Editing a nanobody against ribosomal protein mS41

The target was the small ribosomal subunit protein mS41 from Kickxellaceae, possibly a single domain of it: MGQFDNPETFLKTIGRGCEKFAEKFKDWDHLFRVSSAAMKSDMGIGPKQRKWILMWTNKFRLGINPYLIQTSKKHTMKRSERLARAKRRRHD

The starting binder was this nanobody, numbered sequentially along the chain: DVQLVESGGGLVQPGGSLRLSCAASESIFRNYNLAWYRQGPGEQRELVAVINTNDFTLYADSVKGRFTISRDNAKNMVYLLMSNLRPEDTAVYYCNRMGLGPWGQGTQVTVSS

Predicted complex (target, then binder):
Amino acid sequence: MGQFDNPETFLKTIGRGCEKFAEKFKDWDHLFRVSSAAMKSDMGIGPKQRKWILMWTNKFRLGINPYLIQTSKKHTMKRSERLARAKRRRHD
Amino acid sequence: DVQLVESGGGLVQPGGSLRLSCAASESIFRNYNLAWYRQGPGEQRELVAVINTNDFTLYADSVKGRFTISRDNAKNMVYLLMSNLRPEDTAVYYCNRMGLGPWGQGTQVTVSS
Repeated sequence: MGQFDNPETFLKTIGRGCEKFAEKFKDWDHLFRVSSAAMKSDMGIGPKQRKWILMWTNKFRLGINPYLIQTSKKHTMKRSERLARAKRRRHD
Repeated sequence: DVQLVESGGGLVQPGGSLRLSCAASESIFRNYNLAWYRQGPGEQRELVAVINTNDFTLYADSVKGRFTISRDNAKNMVYLLMSNLRPEDTAVYYCNRMGLGPWGQGTQVTVSS
């Protein structure tokens, strides 16, 4: 499967443009340790991205892993139905 | 109720190797991404390595290439194999749900000649 080589990959995976702030995170420890206040004051990250980053780092701690969406499926209707059944309705 | 128990620490010479173990309850092992942290004297606890529930790993740059995190799903164990140890790796090592606490007592690793 995919892997997270660096924080940029994680930030790309969670979406909402969070990857544009990747250079502000020094390493994995920084990404998972940072507070909303530090992201605001020290890094200039906007409130929507701050909330999204914190939500996903917390979800990741809880075993909920972001997934890089591959958009290469050509027959998505049939395959999509089969995959949804196999994946047990992970979305709510 | 959260039970993560670290073991395997000790005194080792620079360049040596050591394997740390983390025993987890079945529910913690199945439901959380797990990580090793370490805290040296007078320092903040820092993230060393993570293994997610799908066996993906990530490593701090300071240990990449020297440390290996792994899981044994049959035994509900997470391991940290530390190779080419340096004095800077001296710390108490903790296994945790990526900072969600509570923190265990940790296991001391001392790298000294």

All structures and binding effects described here were predicted from computer models of the interface, and none was measured.

The first round tried M98F in the binder's CDR3, and scoring against the target placed it level with the starting design. Methionine had packed against target F32, F60 and R61, with a backbone hydrogen bond to R61. Phenylalanine kept only the packing on F32 and R61, and the pose shifted. Binder N33 traded its bond to target N65 for one to the R61 backbone, among other gains and losses that apparently cancelled. The starting sequence remained the working design.

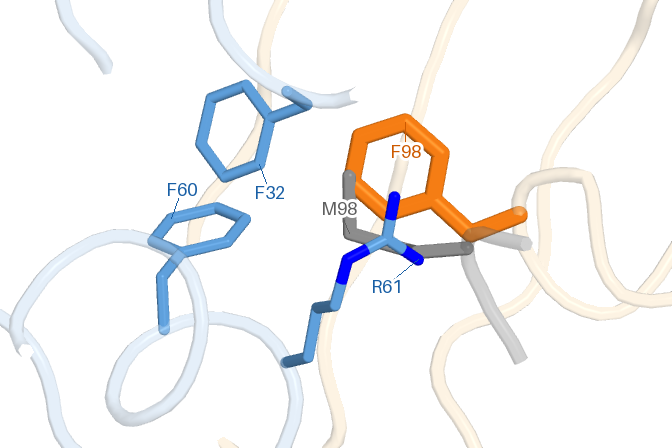
M98F is shown with target F32, F60 and R61, with the old side chain gray, the new one orange and target residues blue, as in all the close-ups. The close-ups each come from a single predicted structure, whose polar contacts are dashed; the description keeps to bonds found in a majority of the models.

What R97E, also in CDR3, produced in round 2 was much weaker predicted binding. The arginine had only grazed target R61, and the glutamate variant could not be placed reliably on the target. So slight a contact does not explain the loss, although reversing the charge may have disturbed the loop itself. The edit was dropped.

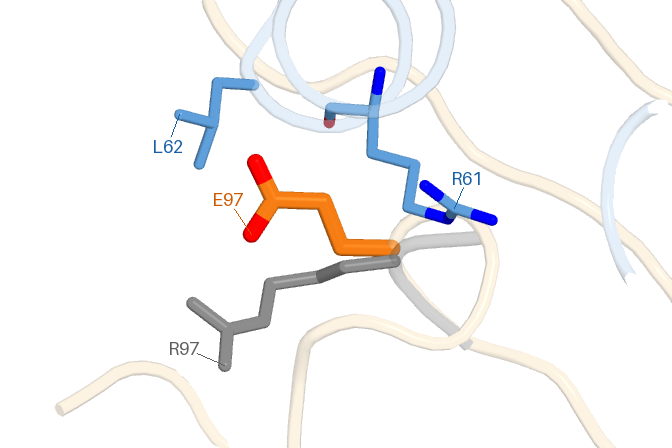
R97E is shown near target R61 and L62, with the variant laid onto the earlier design's pose.

Introduced into CDR1 in round 3, N33S gave an improved predicted affinity. Asparagine had packed on target F60 and hydrogen bonded to its backbone and to N65. Serine bonded to the backbones of both F60 and R61 and packed on R61. CDR2 also resettled, giving up contacts from binder N52 and T53 to target N65, while binder N54 bonded to the backbone of target G63, F56 reached N65, and T57 paired backbones with G2. The shorter side chain probably allowed a closer approach to the target's main chain. N33S entered the working design.

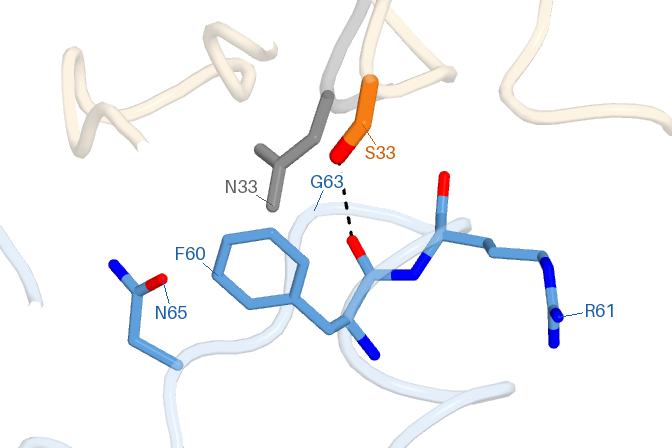
N33S is shown with target F60, R61, G63 and N65.

In round 4, scoring placed M98L about even with the working design. Leucine packed against target F32, F60 and R61, just as methionine had, and added a backbone hydrogen bond to R61. The two side chains are similar in size and both hydrophobic, which probably made them interchangeable against these aromatic rings and the arginine's carbon chain. Methionine was retained.

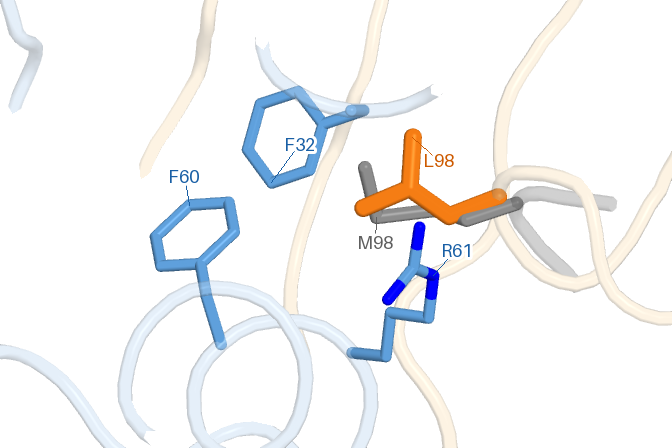
M98L is shown with target F32, F60 and R61.

Round 5 returned to M98F, now alongside S33, and it produced tighter predicted binding. Phenylalanine packed on target F32 and R61 and made a backbone hydrogen bond to R61, though it lacked methionine's contact with F60. Binder Y32 also lost touch with target L62, and binder R45 with target R33. A flat ring suits both an aromatic neighbor and an arginine, but the same edit had made no difference in round 1, so its benefit appeared to depend on the serine. M98F was carried forward.

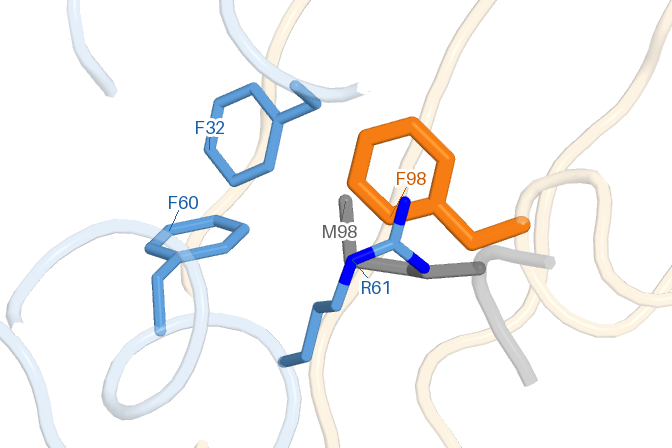
M98F is shown with target F32, F60 and R61.

Introduced in round 6, the CDR3 edit G99T left the predicted affinity essentially conserved. Glycine had only brushed target R33, whereas threonine packed on target F32 and R33 and made a backbone hydrogen bond to R33. Meanwhile binder F98 lost both its packing and its bond with target R61. One set of contacts seemed to have been exchanged for another of similar worth, and glycine stayed.

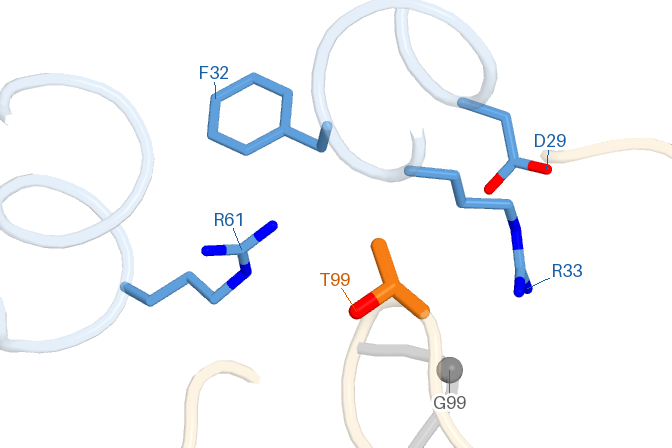
G99T is shown with target D29, F32, R33 and R61.

Scoring of the CDR1 edit Y32K in round 7 placed it far below the working design. Neither tyrosine nor lysine held a steady contact with the target, so the contacts offer no explanation. The ring may have supported the shape of CDR1, or an added positive charge may have been unwelcome near a basic target. Tyrosine was kept.

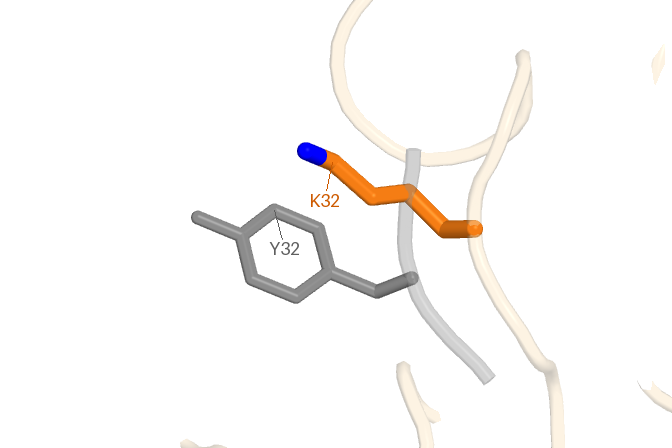
Y32K is shown with no target residue close enough to be drawn.

What S33L produced in round 8 was much weaker predicted binding. Leucine packed on target F60 and R61 but lacked serine's hydrogen bond to the R61 backbone, and binder F98 lost its own bond to that residue. New contacts with target G2, D5 and R33 did not compensate. A bulky, nonpolar side chain was probably a poor partner for exposed main chain, and the edit was discarded.

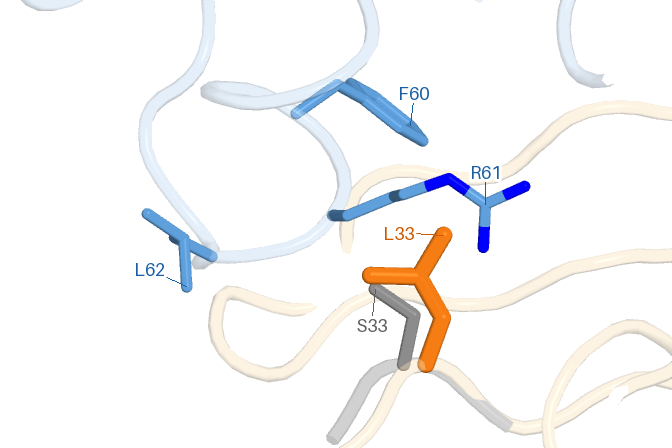
S33L is shown with target F60, R61 and L62.

Introduced together in round 9, V50I/G99P severely compromised the predicted affinity. In CDR2, V50 had lightly touched target F60, and isoleucine made no lasting contact. Proline turned glycine's faint contact into packing on target R33 and R61 and a backbone bond to R33, while binder F98 lost its bond to R61. That bond had also disappeared with G99T at no overall cost, so proline's rigidity or isoleucine's extra bulk may have mattered more. The two effects could not be separated, and neither edit was kept.

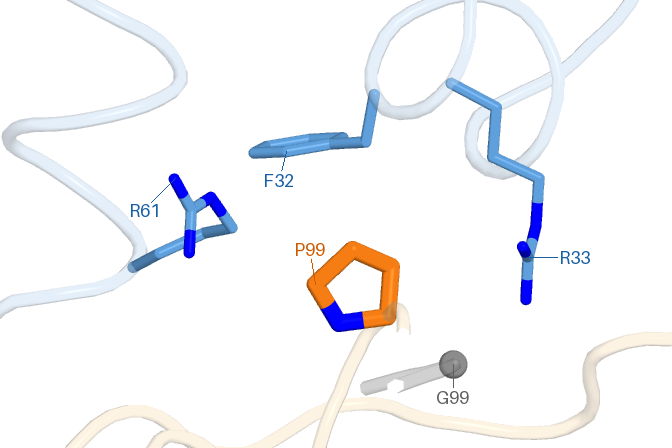
G99P is shown with target F32, R33 and R61.

In round 10, scoring put N52V/L100D well beneath the working design, by a large margin. Binder N52, in CDR2, had hydrogen bonded to target N65 and the F60 backbone while packing on F60 and G63. Binder L100, in CDR3, had scarcely reached target R61. The variant had no dependable pose. Valine cannot make an amide's hydrogen bonds, which makes it a plausible cause, but the new aspartate could also have contributed. Both were set aside.

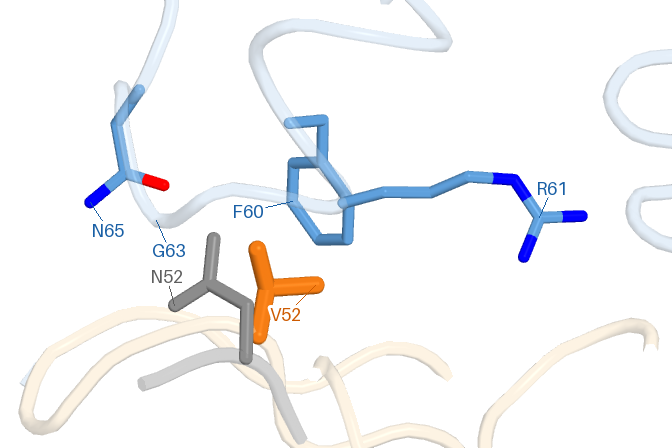
N52V is shown near target F60, R61, G63 and N65, with the variant laid onto the earlier design's pose.

Round 11 tried F98V/L100V, which produced far weaker predicted binding. Valine at 98 still packed on target F32 and R61 but lacked the backbone bond to R61, and valine at 100 lost leucine's marginal contact with that arginine. Short and branched near the backbone, valine may have filled position 98 less well than methionine, leucine or phenylalanine, though the paired edit leaves this uncertain. The working design was unchanged.

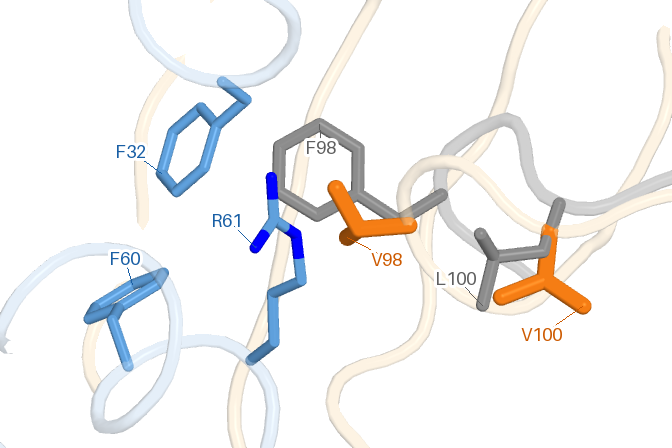
F98V/L100V is shown with target F32, F60 and R61.

Introduced in round 12, S33E sharply reduced the predicted affinity. Glutamate packed on target R61 and formed a salt bridge with it, but the backbone of R61 lost its hydrogen bonds from both binder position 33 and F98. Pairing opposite charges evidently did not make up for the close fit that serine allowed, and the edit was rejected.

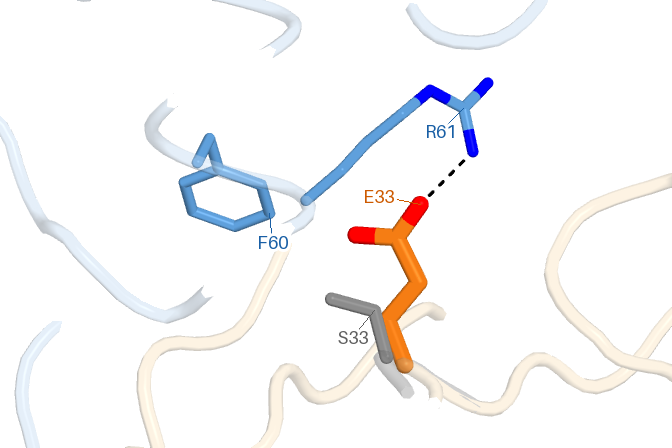
S33E is shown with target F60 and R61.

Scoring of S33Y in round 13 placed it far below the working design, and no reliable pose emerged. Tyrosine retains a hydroxyl but carries it at the far end of a large ring, presumably out of position for serine's bond to the target R61 backbone. Asparagine, leucine, glutamate and tyrosine had now all fared worse than serine, suggesting that this site had room only for a small side chain. Serine stayed.

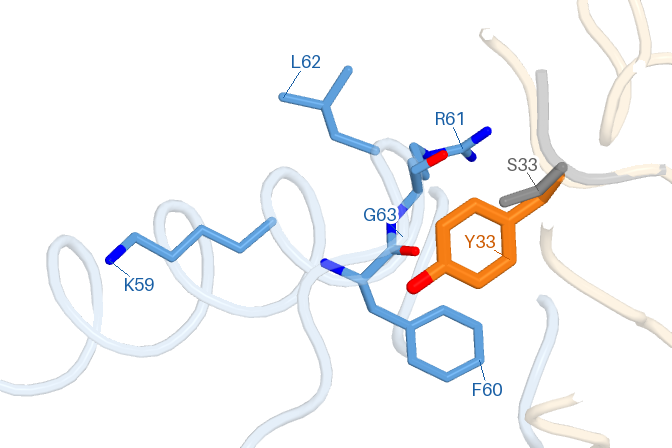
S33Y is shown near target F60, R61 and L62, with the variant laid onto the earlier design's pose.

What the CDR2 pair F56M/T57R produced in round 14 was tighter predicted binding. Methionine kept phenylalanine's packing on target G2, Q3, F4, F60 and N65. Arginine preserved threonine's backbone pairing with G2 and F4, on the target's N-terminal strand, and added packing on M1 and Q3. Binder N54 also gained a backbone bond to target N65. A flexible methionine may have fitted more easily, and the long arginine covered more of the strand, but neither could be credited alone. Both joined the working design.

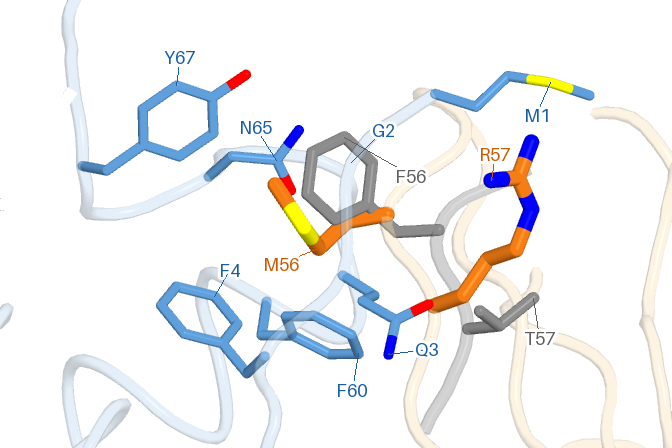
F56M/T57R is shown with target M1, G2, Q3, F4, F60 and N65.

Introduced in round 15, N52D/R97W badly compromised the predicted affinity. Aspartate still packed on target F60 and bonded to N65, but lost the bond to the F60 backbone and the contact with G63. Tryptophan lost arginine's slight contact with target R61. The pose shifted, and although binder L100 gained packing on R61, binder S33 and N54 lost their bonds to target R61, G63 and N65. Aspartate cannot donate a hydrogen bond as asparagine does, which may have mattered, but position 97 had also proved sensitive. Neither edit was adopted.

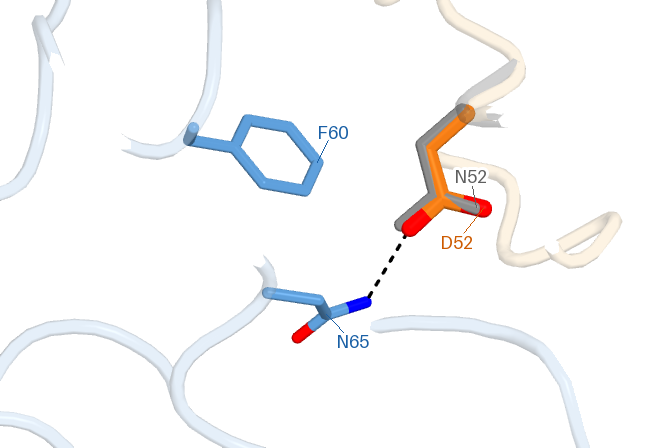
N52D is shown with target F60 and N65, with the old binder laid onto the new pose.

In round 16, scoring placed M56Q a long way behind the working design. Glutamine still touched target F60 and N65 but no longer packed on G2, Q3 or F4. Binder R57 lost its packing on target M1 and Q3, and binder N54 its bond to N65. Glutamine is about as long as methionine, so polarity was the likely problem, since both hydrophobic residues at this position had reached the strand as well as F60. Methionine remained.

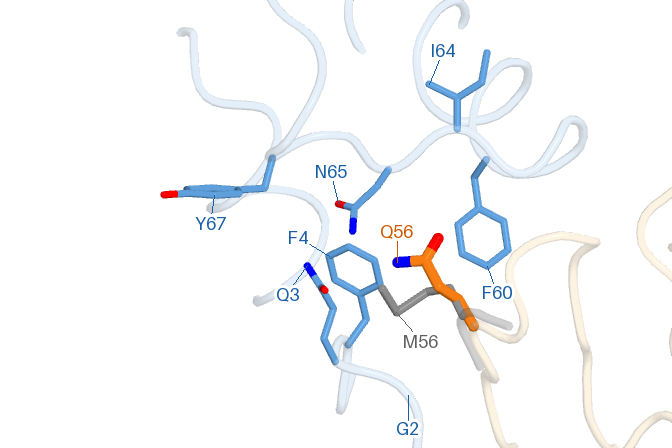
M56Q is shown with target G2, Q3, F4, F60 and N65.

Round 17 tried T53D/L58Y in CDR2, which produced much weaker predicted binding and no trustworthy pose. Binder T53 had only skimmed target L62 and G63, whereas L58 had packed among the rings of target F4, W28, F32 and F60. Tyrosine may have been too large or polar for that aromatic pocket, though the new charge at 53 could share the blame. Both edits were dropped.

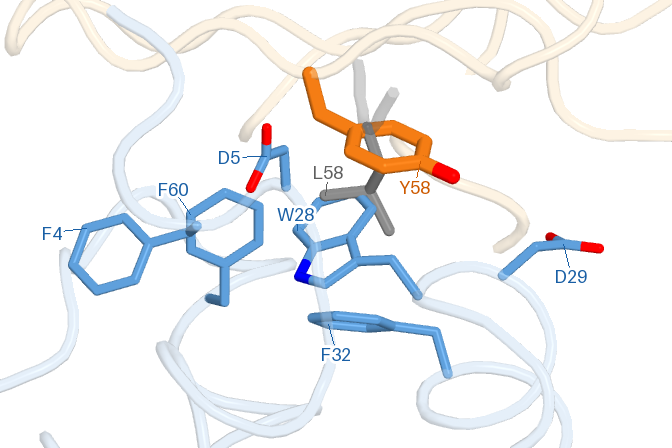
L58Y is shown with target F4, W28, F32 and F60.

Introduced in round 18, N52Q greatly lowered the predicted affinity. Glutamine reproduced asparagine's contacts with target F60, G63 and N65, and binder Y32, S33 and L100 even gained contacts. However, binder N54 lost its bonds to target G63 and N65, and binder R57 no longer packed on target M1. The extra methylene probably displaced the neighboring part of CDR2, and asparagine was retained.

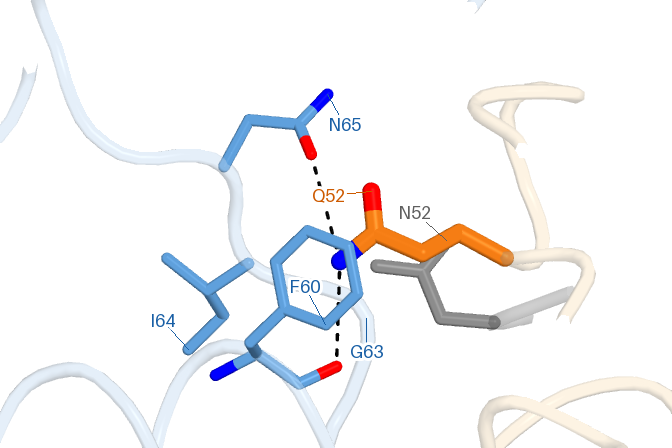
N52Q is shown with target F60, G63 and N65.

The best design overall was the one reached in round 14, carrying N33S/F56M/T57R/M98F. It was predicted to bind far better than the start, with a confidently modelled interface.

Its sequence was: DVQLVESGGGLVQPGGSLRLSCAASESIFRNYSLAWYRQGPGEQRELVAVINTNDMRLYADSVKGRFTISRDNAKNMVYLLMSNLRPEDTAVYYCNRFGLGPWGQGTQVTVSS

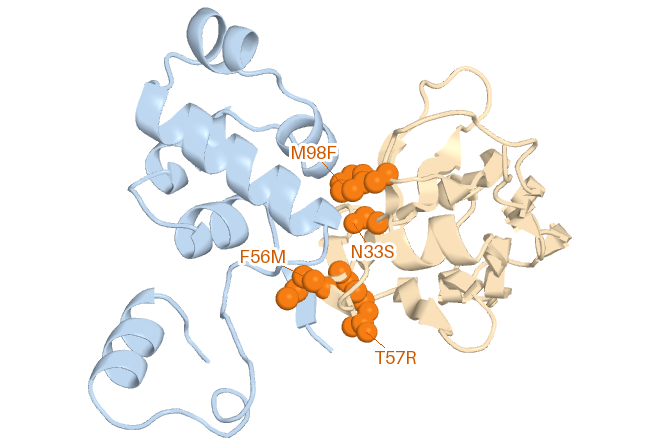
The whole final complex is shown with the target pale blue, the binder pale orange and the side chains that differ from the start as orange spheres.

For this target, the predictions favored hydrophobic packing on its aromatic residues, combined with closely fitted hydrogen bonds to its main chain. Binder L58 sat among target F4, W28, F32 and F60, while framework L47 covered target W28 and D29. Position 56 needed a hydrophobic residue to span the N-terminal strand and F60. Methionine served there beside R57, which paired backbones with target G2 and F4 and packed on M1 and Q3. Position 98 suited a sizeable hydrophobic residue against target F32, F60 and R61, with phenylalanine preferred once S33 was present.

On the polar side, the predictions favored a small serine at binder position 33 for the target R61 backbone, and asparagine at 52 for target N65 and the F60 backbone. Binder N54 added bonds to target G63 and N65, and binder Y59 and K64 to target W28 and D5, respectively. The predictions disfavored larger residues at 33, even one forming a salt bridge, a longer amide at 52 and a polar residue at 56. They also argued against Y32K and R97E, although those binder positions hardly met the target. Valine or aspartate at 52, tyrosine at 58, valine at 98 and proline at 99 appeared only in poorly performing pairs, so the case for avoiding them was less certain.